# Minibinder variants against an m7GpppX diphosphatase

The target was m7GpppX diphosphatase from Tulasnellaceae.

Target sequence: MAWSFSPSAEHDPDIKVSIIANATPLHIAKKTRQKQFLIRETPKIYRTIVLPYITAIPPERTQWVLNILSHKTEVEKIIFEDPSPADGFIVLPDFKWDCTTISQLYLVALVHASDIKSLRDLRKCHISLLKSIRREVARVSMEKWGVGQDSLRLFIHYQPSYYHLHVHAITLEMEGWKGMSVAHAHLLDDVISLLETESEGVFERMTLTYVITELHPLWDALRRAQNTL

Starting binder: LPIPERIDLDGEIDDDPDEEYDENYTVFAVPGVNDRVRALRAETGLSFDDALIAVIREVVAEVIEENPEVIEGADEVLVYVQVLNRN

Predicted structure:
Amino acid sequence: MAWSFSPSAEHDPDIKVSIIANATPLHIAKKTRQKQFLIRETPKIYRTIVLPYITAIPPERTQWVLNILSHKTEVEKIIFEDPSPADGFIVLPDFKWDCTTISQLYLVALVHASDIKSLRDLRKCHISLLKSIRREVARVSMEKWGVGQDSLRLFIHYQPSYYHLHVHAITLEMEGWKGMSVAHAHLLDDVISLLETESEGVFERMTLTYVITELHPLWDALRRAQNTL
Amino acid sequence: LPIPERIDLDGEIDDDPDEEYDENYTVFAVPGVNDRVRALRAETGLSFDDALIAVIREVVAEVIEENPEVIEGADEVLVYVQVLNRN
């Protein structure tokens, strides 16, 4: 080999190499640009289309979350835990982060409560939980990697990819990632502010607007519902 | 054996909105690629994009050679590469 790779302590990485073993046709399709559509999900569309879909999802789809929360897997990666069943959460690195490249820092907070499936389920009683997540994620990020609150983007996806409430925390140094864009990410600070300032059930009453791709299981149903608005 | 590669120069690959945890997913962040590209262009006269692709293929091979357990026993392997902070 004429070249050898030798990282210096002062150079940030130039590329990210992702390897998926035993790739499926779906893995390949998801790495291809898909047609997108903007969905305006009213409370009625949520209750009549989205909620039944969530309810029908087999429990094994989120078993991996429960395995982490019960310390069956990823125990060595857990960097913070509040074990309260109702008000607790676990913080760990996201699986898409190598855990060493600080300019790619990516943490996830998984709540213990299984009945909080998405943004739609957040209520005023969850404000203290969300504030604890914001505080503890920033604290451990500063302690372990020197990335403080002012350098982290904390957000919740709507629609989420799995229906167990989780908060994403990503360094501001990361740029251009679609998951942080308008119509995907909801800033945690704005979620907290809405819960504080609005009457009870704000996220149950809101029209939530987001992008889906043609690979989304609800593609046809949501698009048909848009045509009858 | 060549492994299929997807190289995302324009940021068109986005996994997060639709991606669940996947135990078969491994990530490597690699520095020093820009320096290797500049050196290869100086040596060969290749365009930036052709030199970048060539260096990326070398890096992927190196990563796999150094970490063979990542693909051990796998039937299909998908490799894709995202360019970070392009200057």

All structures and binding outcomes here are computer predictions, not measurements.

## 1. D18G and L78F

The likely effect of D18G with L78F was that predicted binding became neither stronger nor weaker. Binder Asp18, in a loop, had only grazed the target, and glycine made no lasting contact. On the third strand, Phe78 kept the backbone hydrogen bond to target Ile20 but leaned toward Ala23 and Lys31. The pose shifted, and the starting design remained the template.

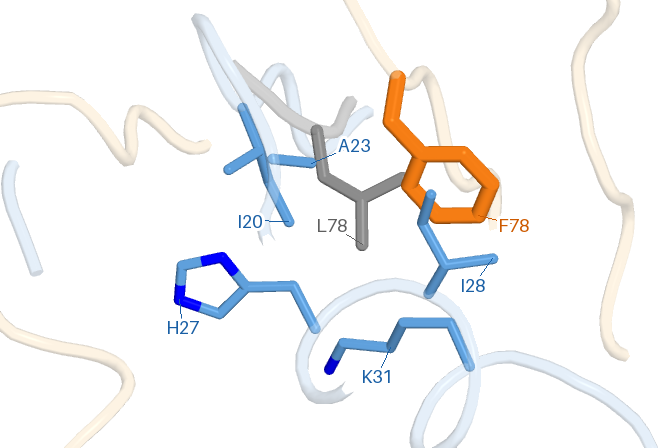
L78F near target Ile20, Ala23, Ile28 and Lys31, with the old side chain gray, the new one orange and target residues blue. These views use one predicted model apiece and draw its polar contacts as dashes; some don't hold up in repeat predictions, and the text doesn't count them.

## 2. A74N

The A74N variant's engagement with the target likely remained steady. This loop position still rested against target Ala21, and the amide added a hydrogen bond to Asn22. Such bonds can gain little when they merely replace bonds to water. The template was unchanged.

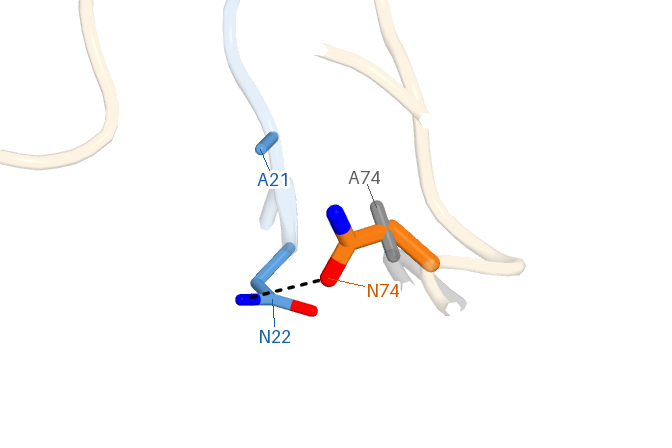
A74N beside target Ala21 and Asn22.

## 3. T26L

With T26L, predicted binding went down. Both residues paired the binder's second strand with target Ile19 through the backbone, but neighboring binder Tyr25 lost its hydrogen bond to target Ser18. Threonine's β-branched side chain favors strands and may have held this segment in place better. The mutation was dropped.

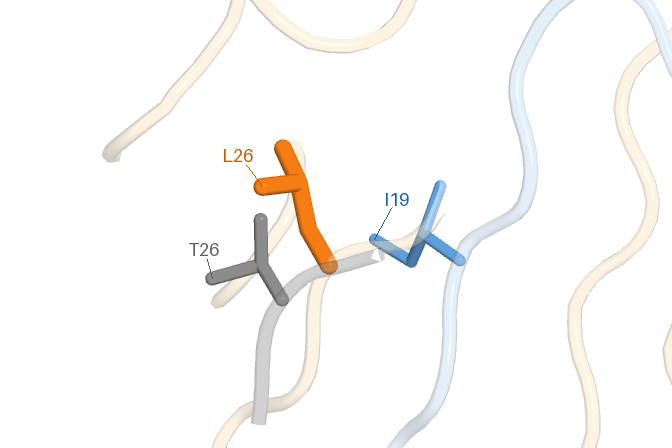
T26L opposite target Ile19.

## 4. G32M

The predicted effect of G32M was much weaker binding. Binder Gly32, just before the first helix, had hydrogen-bonded through its backbone to target Asp14. The variant could not be placed reliably on the target, perhaps because this turn needed glycine's small size or unusual backbone angles. Gly32 was retained.

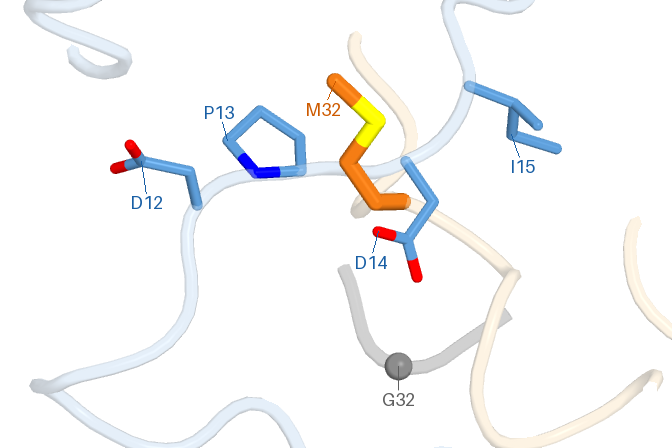
G32M overlaid on the earlier pose, near target Asp12, Pro13, Asp14 and Ile15.

## 5. D14E, I64F and Y80R

With D14E, I64F and Y80R, engagement with the target likely held steady. The longer binder Glu14 formed salt bridges with target Arg33 and Lys178, and Phe64 in the second helix filled out a marginal contact with target Ile19. Arg80 kept its backbone pairing with target Ser18 but lost tyrosine's side-chain contacts with Ser18 and Lys31. Gains and losses may have canceled, and none of the mutations was kept.

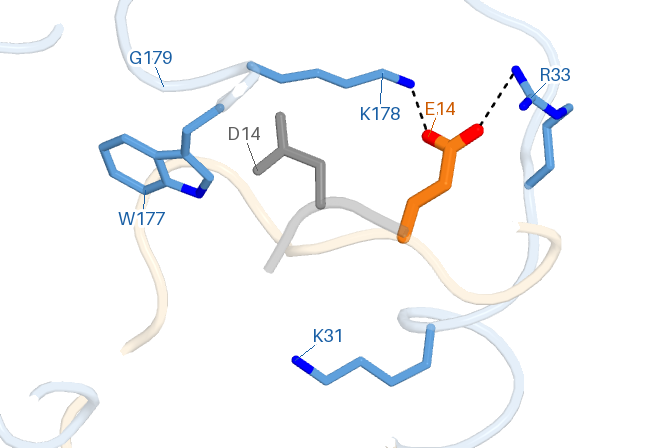
D14E near target Lys31, Arg33 and Lys178.

## 6. V27L

Introducing V27L left predicted binding where it was. On the binder's second strand, leucine lay against target Lys16 and Lys96 just as valine had, so the extra carbon found no new partner. The template stayed the same.

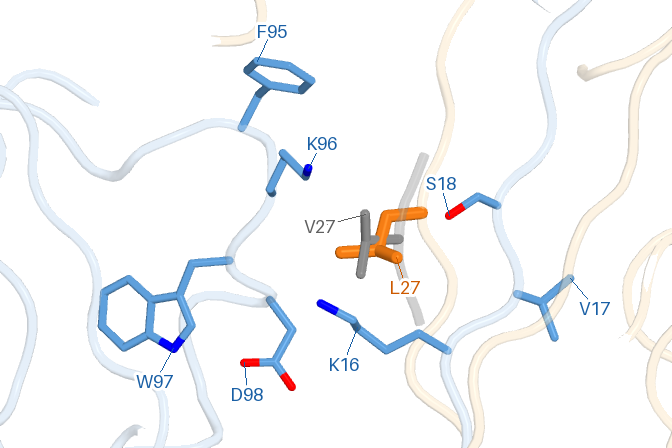
V27L near target Lys16 and Lys96.

## 7. E19D

The predicted effect of E19D was stronger binding. Binder Glu19 had formed a salt bridge with target Lys31 and touched Phe95. Asp19 instead hydrogen-bonded to target His157, Ser161, His166 and His168, and lay against Tyr162. Nearby, binder Asp16 gained a hydrogen bond to target Trp177, and Asp18 gained bonds to Lys96 and Ser161. The shorter carboxylate apparently suited this histidine-rich site and helped seat the acidic loop. This variant became the template.

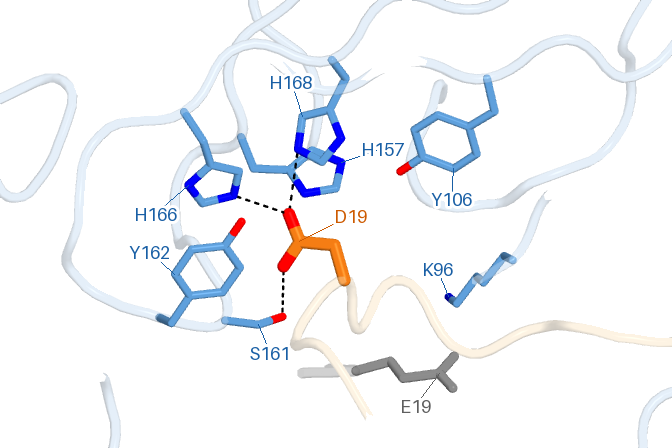
E19D among target His157, Ser161, Tyr162, His166 and His168.

## 8. D14V and D18T

The D14V/D18T variant's engagement with the target likely faded sharply. In the new template, binder Asp14 and Asp18 formed salt bridges with target Lys31 and Lys30, respectively. Val14 only brushed target Lys178, while Thr18 held no stable contact, also giving up the bonds to Lys96 and Ser161. Removing negative charge from beside this basic surface probably hurt, although the two mutations could not be separated. Both were discarded.

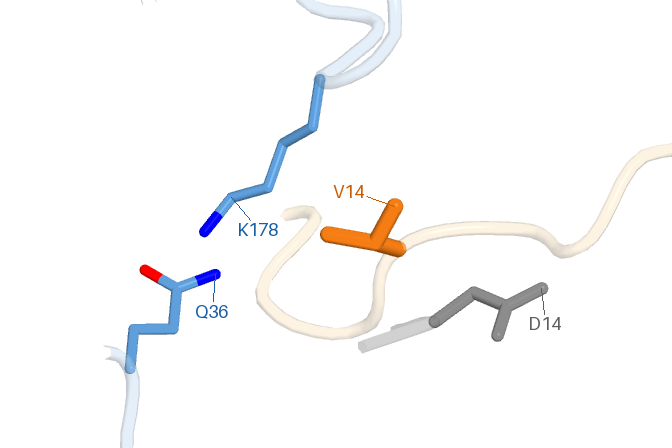
D14V near target Gln36 and Lys178, with the old binder overlaid on the new pose.

## 9. D22E

With D22E, predicted binding stayed put. The longer loop residue preserved the charge, the hydrogen bond to target His27 and the contact with Phe95. It lay closer against His27, but binder Asp18 lost its bond to target Lys96. Either acid seemed acceptable, and Asp22 was retained.

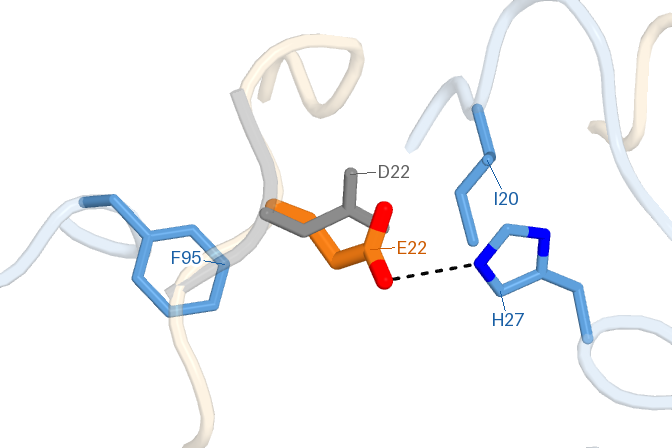
D22E beside target His27 and Phe95.

## 10. Y25E

The expected effect of Y25E was little change in binding. At the start of the binder's second strand, glutamate kept tyrosine's contacts with target Ser18 and Ile20. It gave up those with Phe95 and Lys96 but formed a salt bridge with Lys31, which may have compensated. The template kept Tyr25.

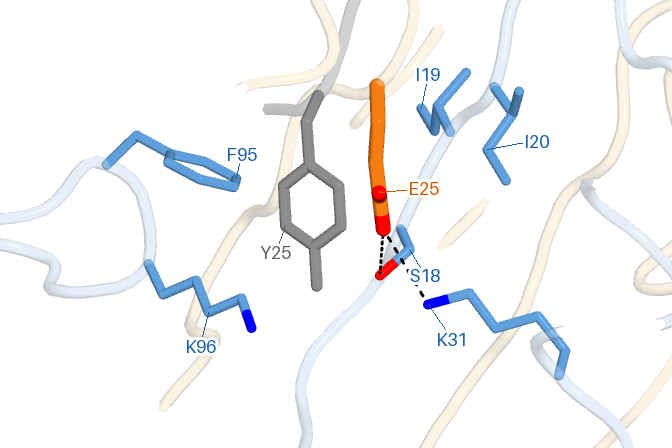
Y25E near target Ser18, Ile20, Lys31, Phe95 and Lys96.

## 11. E12D, D18F and Y25K

With E12D, D18F and Y25K, engagement with the target likely fell steeply. Binder Asp12 lacked glutamate's salt bridge to target Arg33, and Phe18 lost the interactions with target Lys30, Lys96 and Ser161. Binder Lys25 still touched target Ser18 and Ile20, but without the hydrogen bond or the reach to Phe95 and Lys96. The loss of Asp18 echoed variant 8, though again it was not isolated. The variant was set aside.

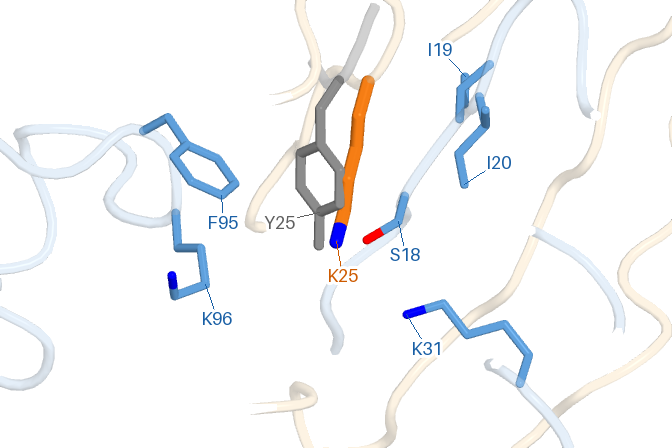
Y25K near target Ser18, Ile20, Lys31, Phe95 and Lys96.

## 12. D19E, Y21F and A29D

Combining D19E, Y21F and A29D sent predicted binding far down. No dependable pose emerged, so explanations rested on the template. D19E reversed the favorable mutation of variant 7, Y21F removed the hydroxyl that bonded to target Glu74, and A29D put an acid beside target Asp98. Any of these could have contributed, and none was carried forward.

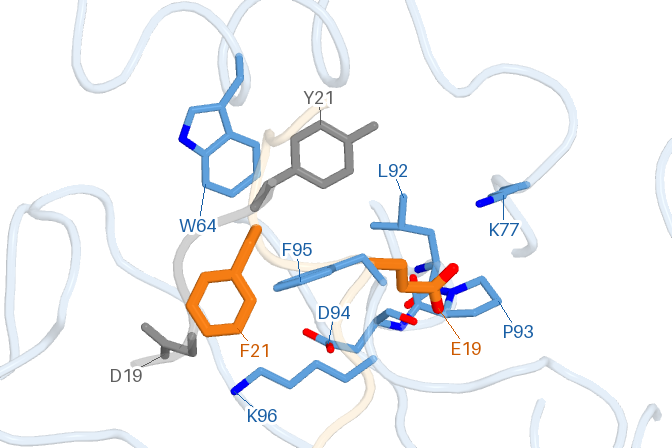
D19E and Y21F overlaid on the earlier pose, near target Trp64, Lys77, Phe95 and Lys96.

## 13. Y21R, V27L and P31K

Together, Y21R, V27L and P31K were predicted to give stronger binding. Binder Arg21 kept the contacts with target Trp64 and Phe95 and replaced the hydrogen bond to Glu74 with a salt bridge, despite approaching the like-charged Lys77. Binder Leu27 added a contact with target Trp97. Where proline had hardly engaged, binder Lys31 lay along target His11, Asp12 and Pro13 and hydrogen-bonded to the His11 backbone. V27L alone had been neutral on an earlier template, hinting that the basic residues mattered more, but neither was tested singly. All three entered the template.

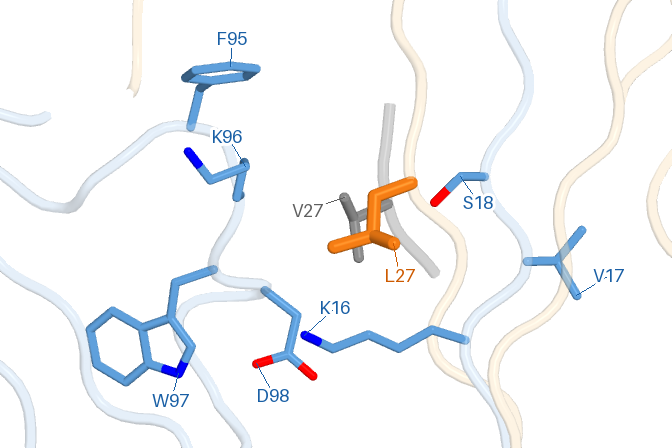
V27L near target Lys16, Trp97 and Asp98.

## 14. A29S and A74S

The A29S/A74S variant's engagement with the target likely intensified. Binder Ser29, on the second strand, kept alanine's contacts with target Pro13 and Asp98 and added a hydrogen bond to Asp98. Ser74 extended its loop contact from target Ala21 to Asn22. Small hydroxyl side chains seemed to fit both sites, though their separate contributions were unknown. This variant became the template.

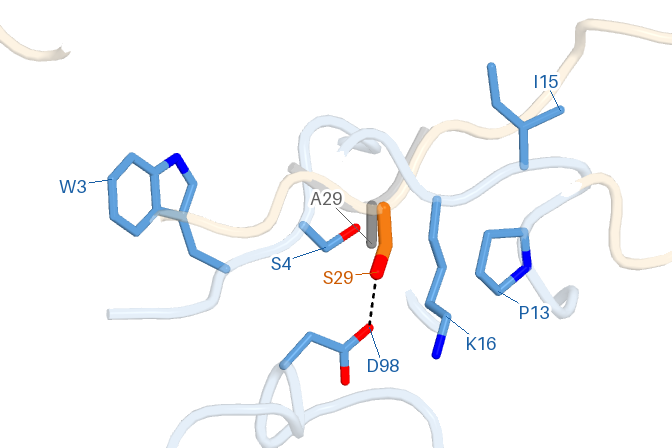
A29S near target Pro13 and Asp98.

## 15. Y25E

When Y25E was made on this template, predicted binding went down. Binder Glu25 again kept the hydrogen bond to target Ser18 and traded Phe95 for a salt bridge with Lys31. This time binder Leu27 also left target Lys16, and Ser29 lost its bond to target Asp98. The contrast with variant 10 suggested that the cost depended on neighboring strand residues. Tyr25 was retained.

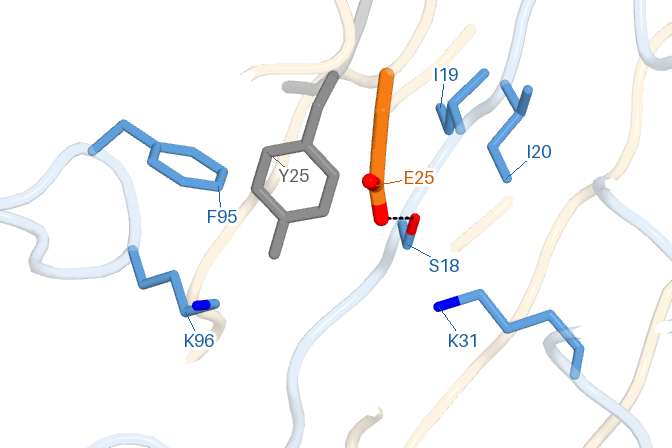
Y25E near target Ser18, Ile20, Lys31 and Phe95.

## Final design and target preferences

Variant 14 was the best design, with a confidently modelled interface and far stronger predicted binding than the start. It carried E19D, Y21R, V27L, A29S, P31K and A74S.

Final binder: LPIPERIDLDGEIDDDPDDERDENYTLFSVKGVNDRVRALRAETGLSFDDALIAVIREVVAEVIEENPEVIEGSDEVLVYVQVLNRN

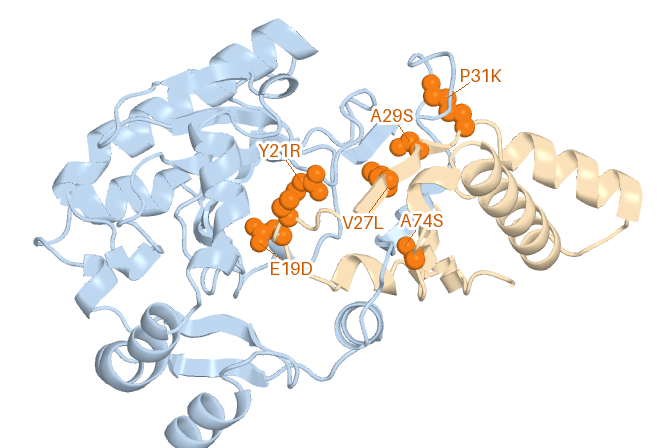
The final complex, with the target pale blue, the binder pale orange and side chains that differ from the start as orange spheres.

The predictions favored a binder whose second and third strands paired through their backbones with the target strand running from Asp14 to Ala21. Hydrophobic binder residues, including Phe28, Val30, Val59, Val60, Val79 and Val81, covered target Ile15, Val17 and Ile19. Along the second strand, threonine was preferred to leucine at 26, and Tyr25 was the safer choice beside target Phe95.

An acidic binder loop supplied the other main anchor. Asp19 at the target's histidine cluster gave the only isolated gain, while Asp16, Asp18 and Glu20 met target Lys31, Lys30 and Arg61. Elsewhere, the predictions favored, in combination, long basic side chains at binder positions 21 and 31 near target Glu74 and Asp12, and serines at 29 and 74.

They argued against bulk at binder Gly32, lengthening Asp19 and, less certainly, removing the loop's negative charges once it was seated or placing an acid beside target Asp98.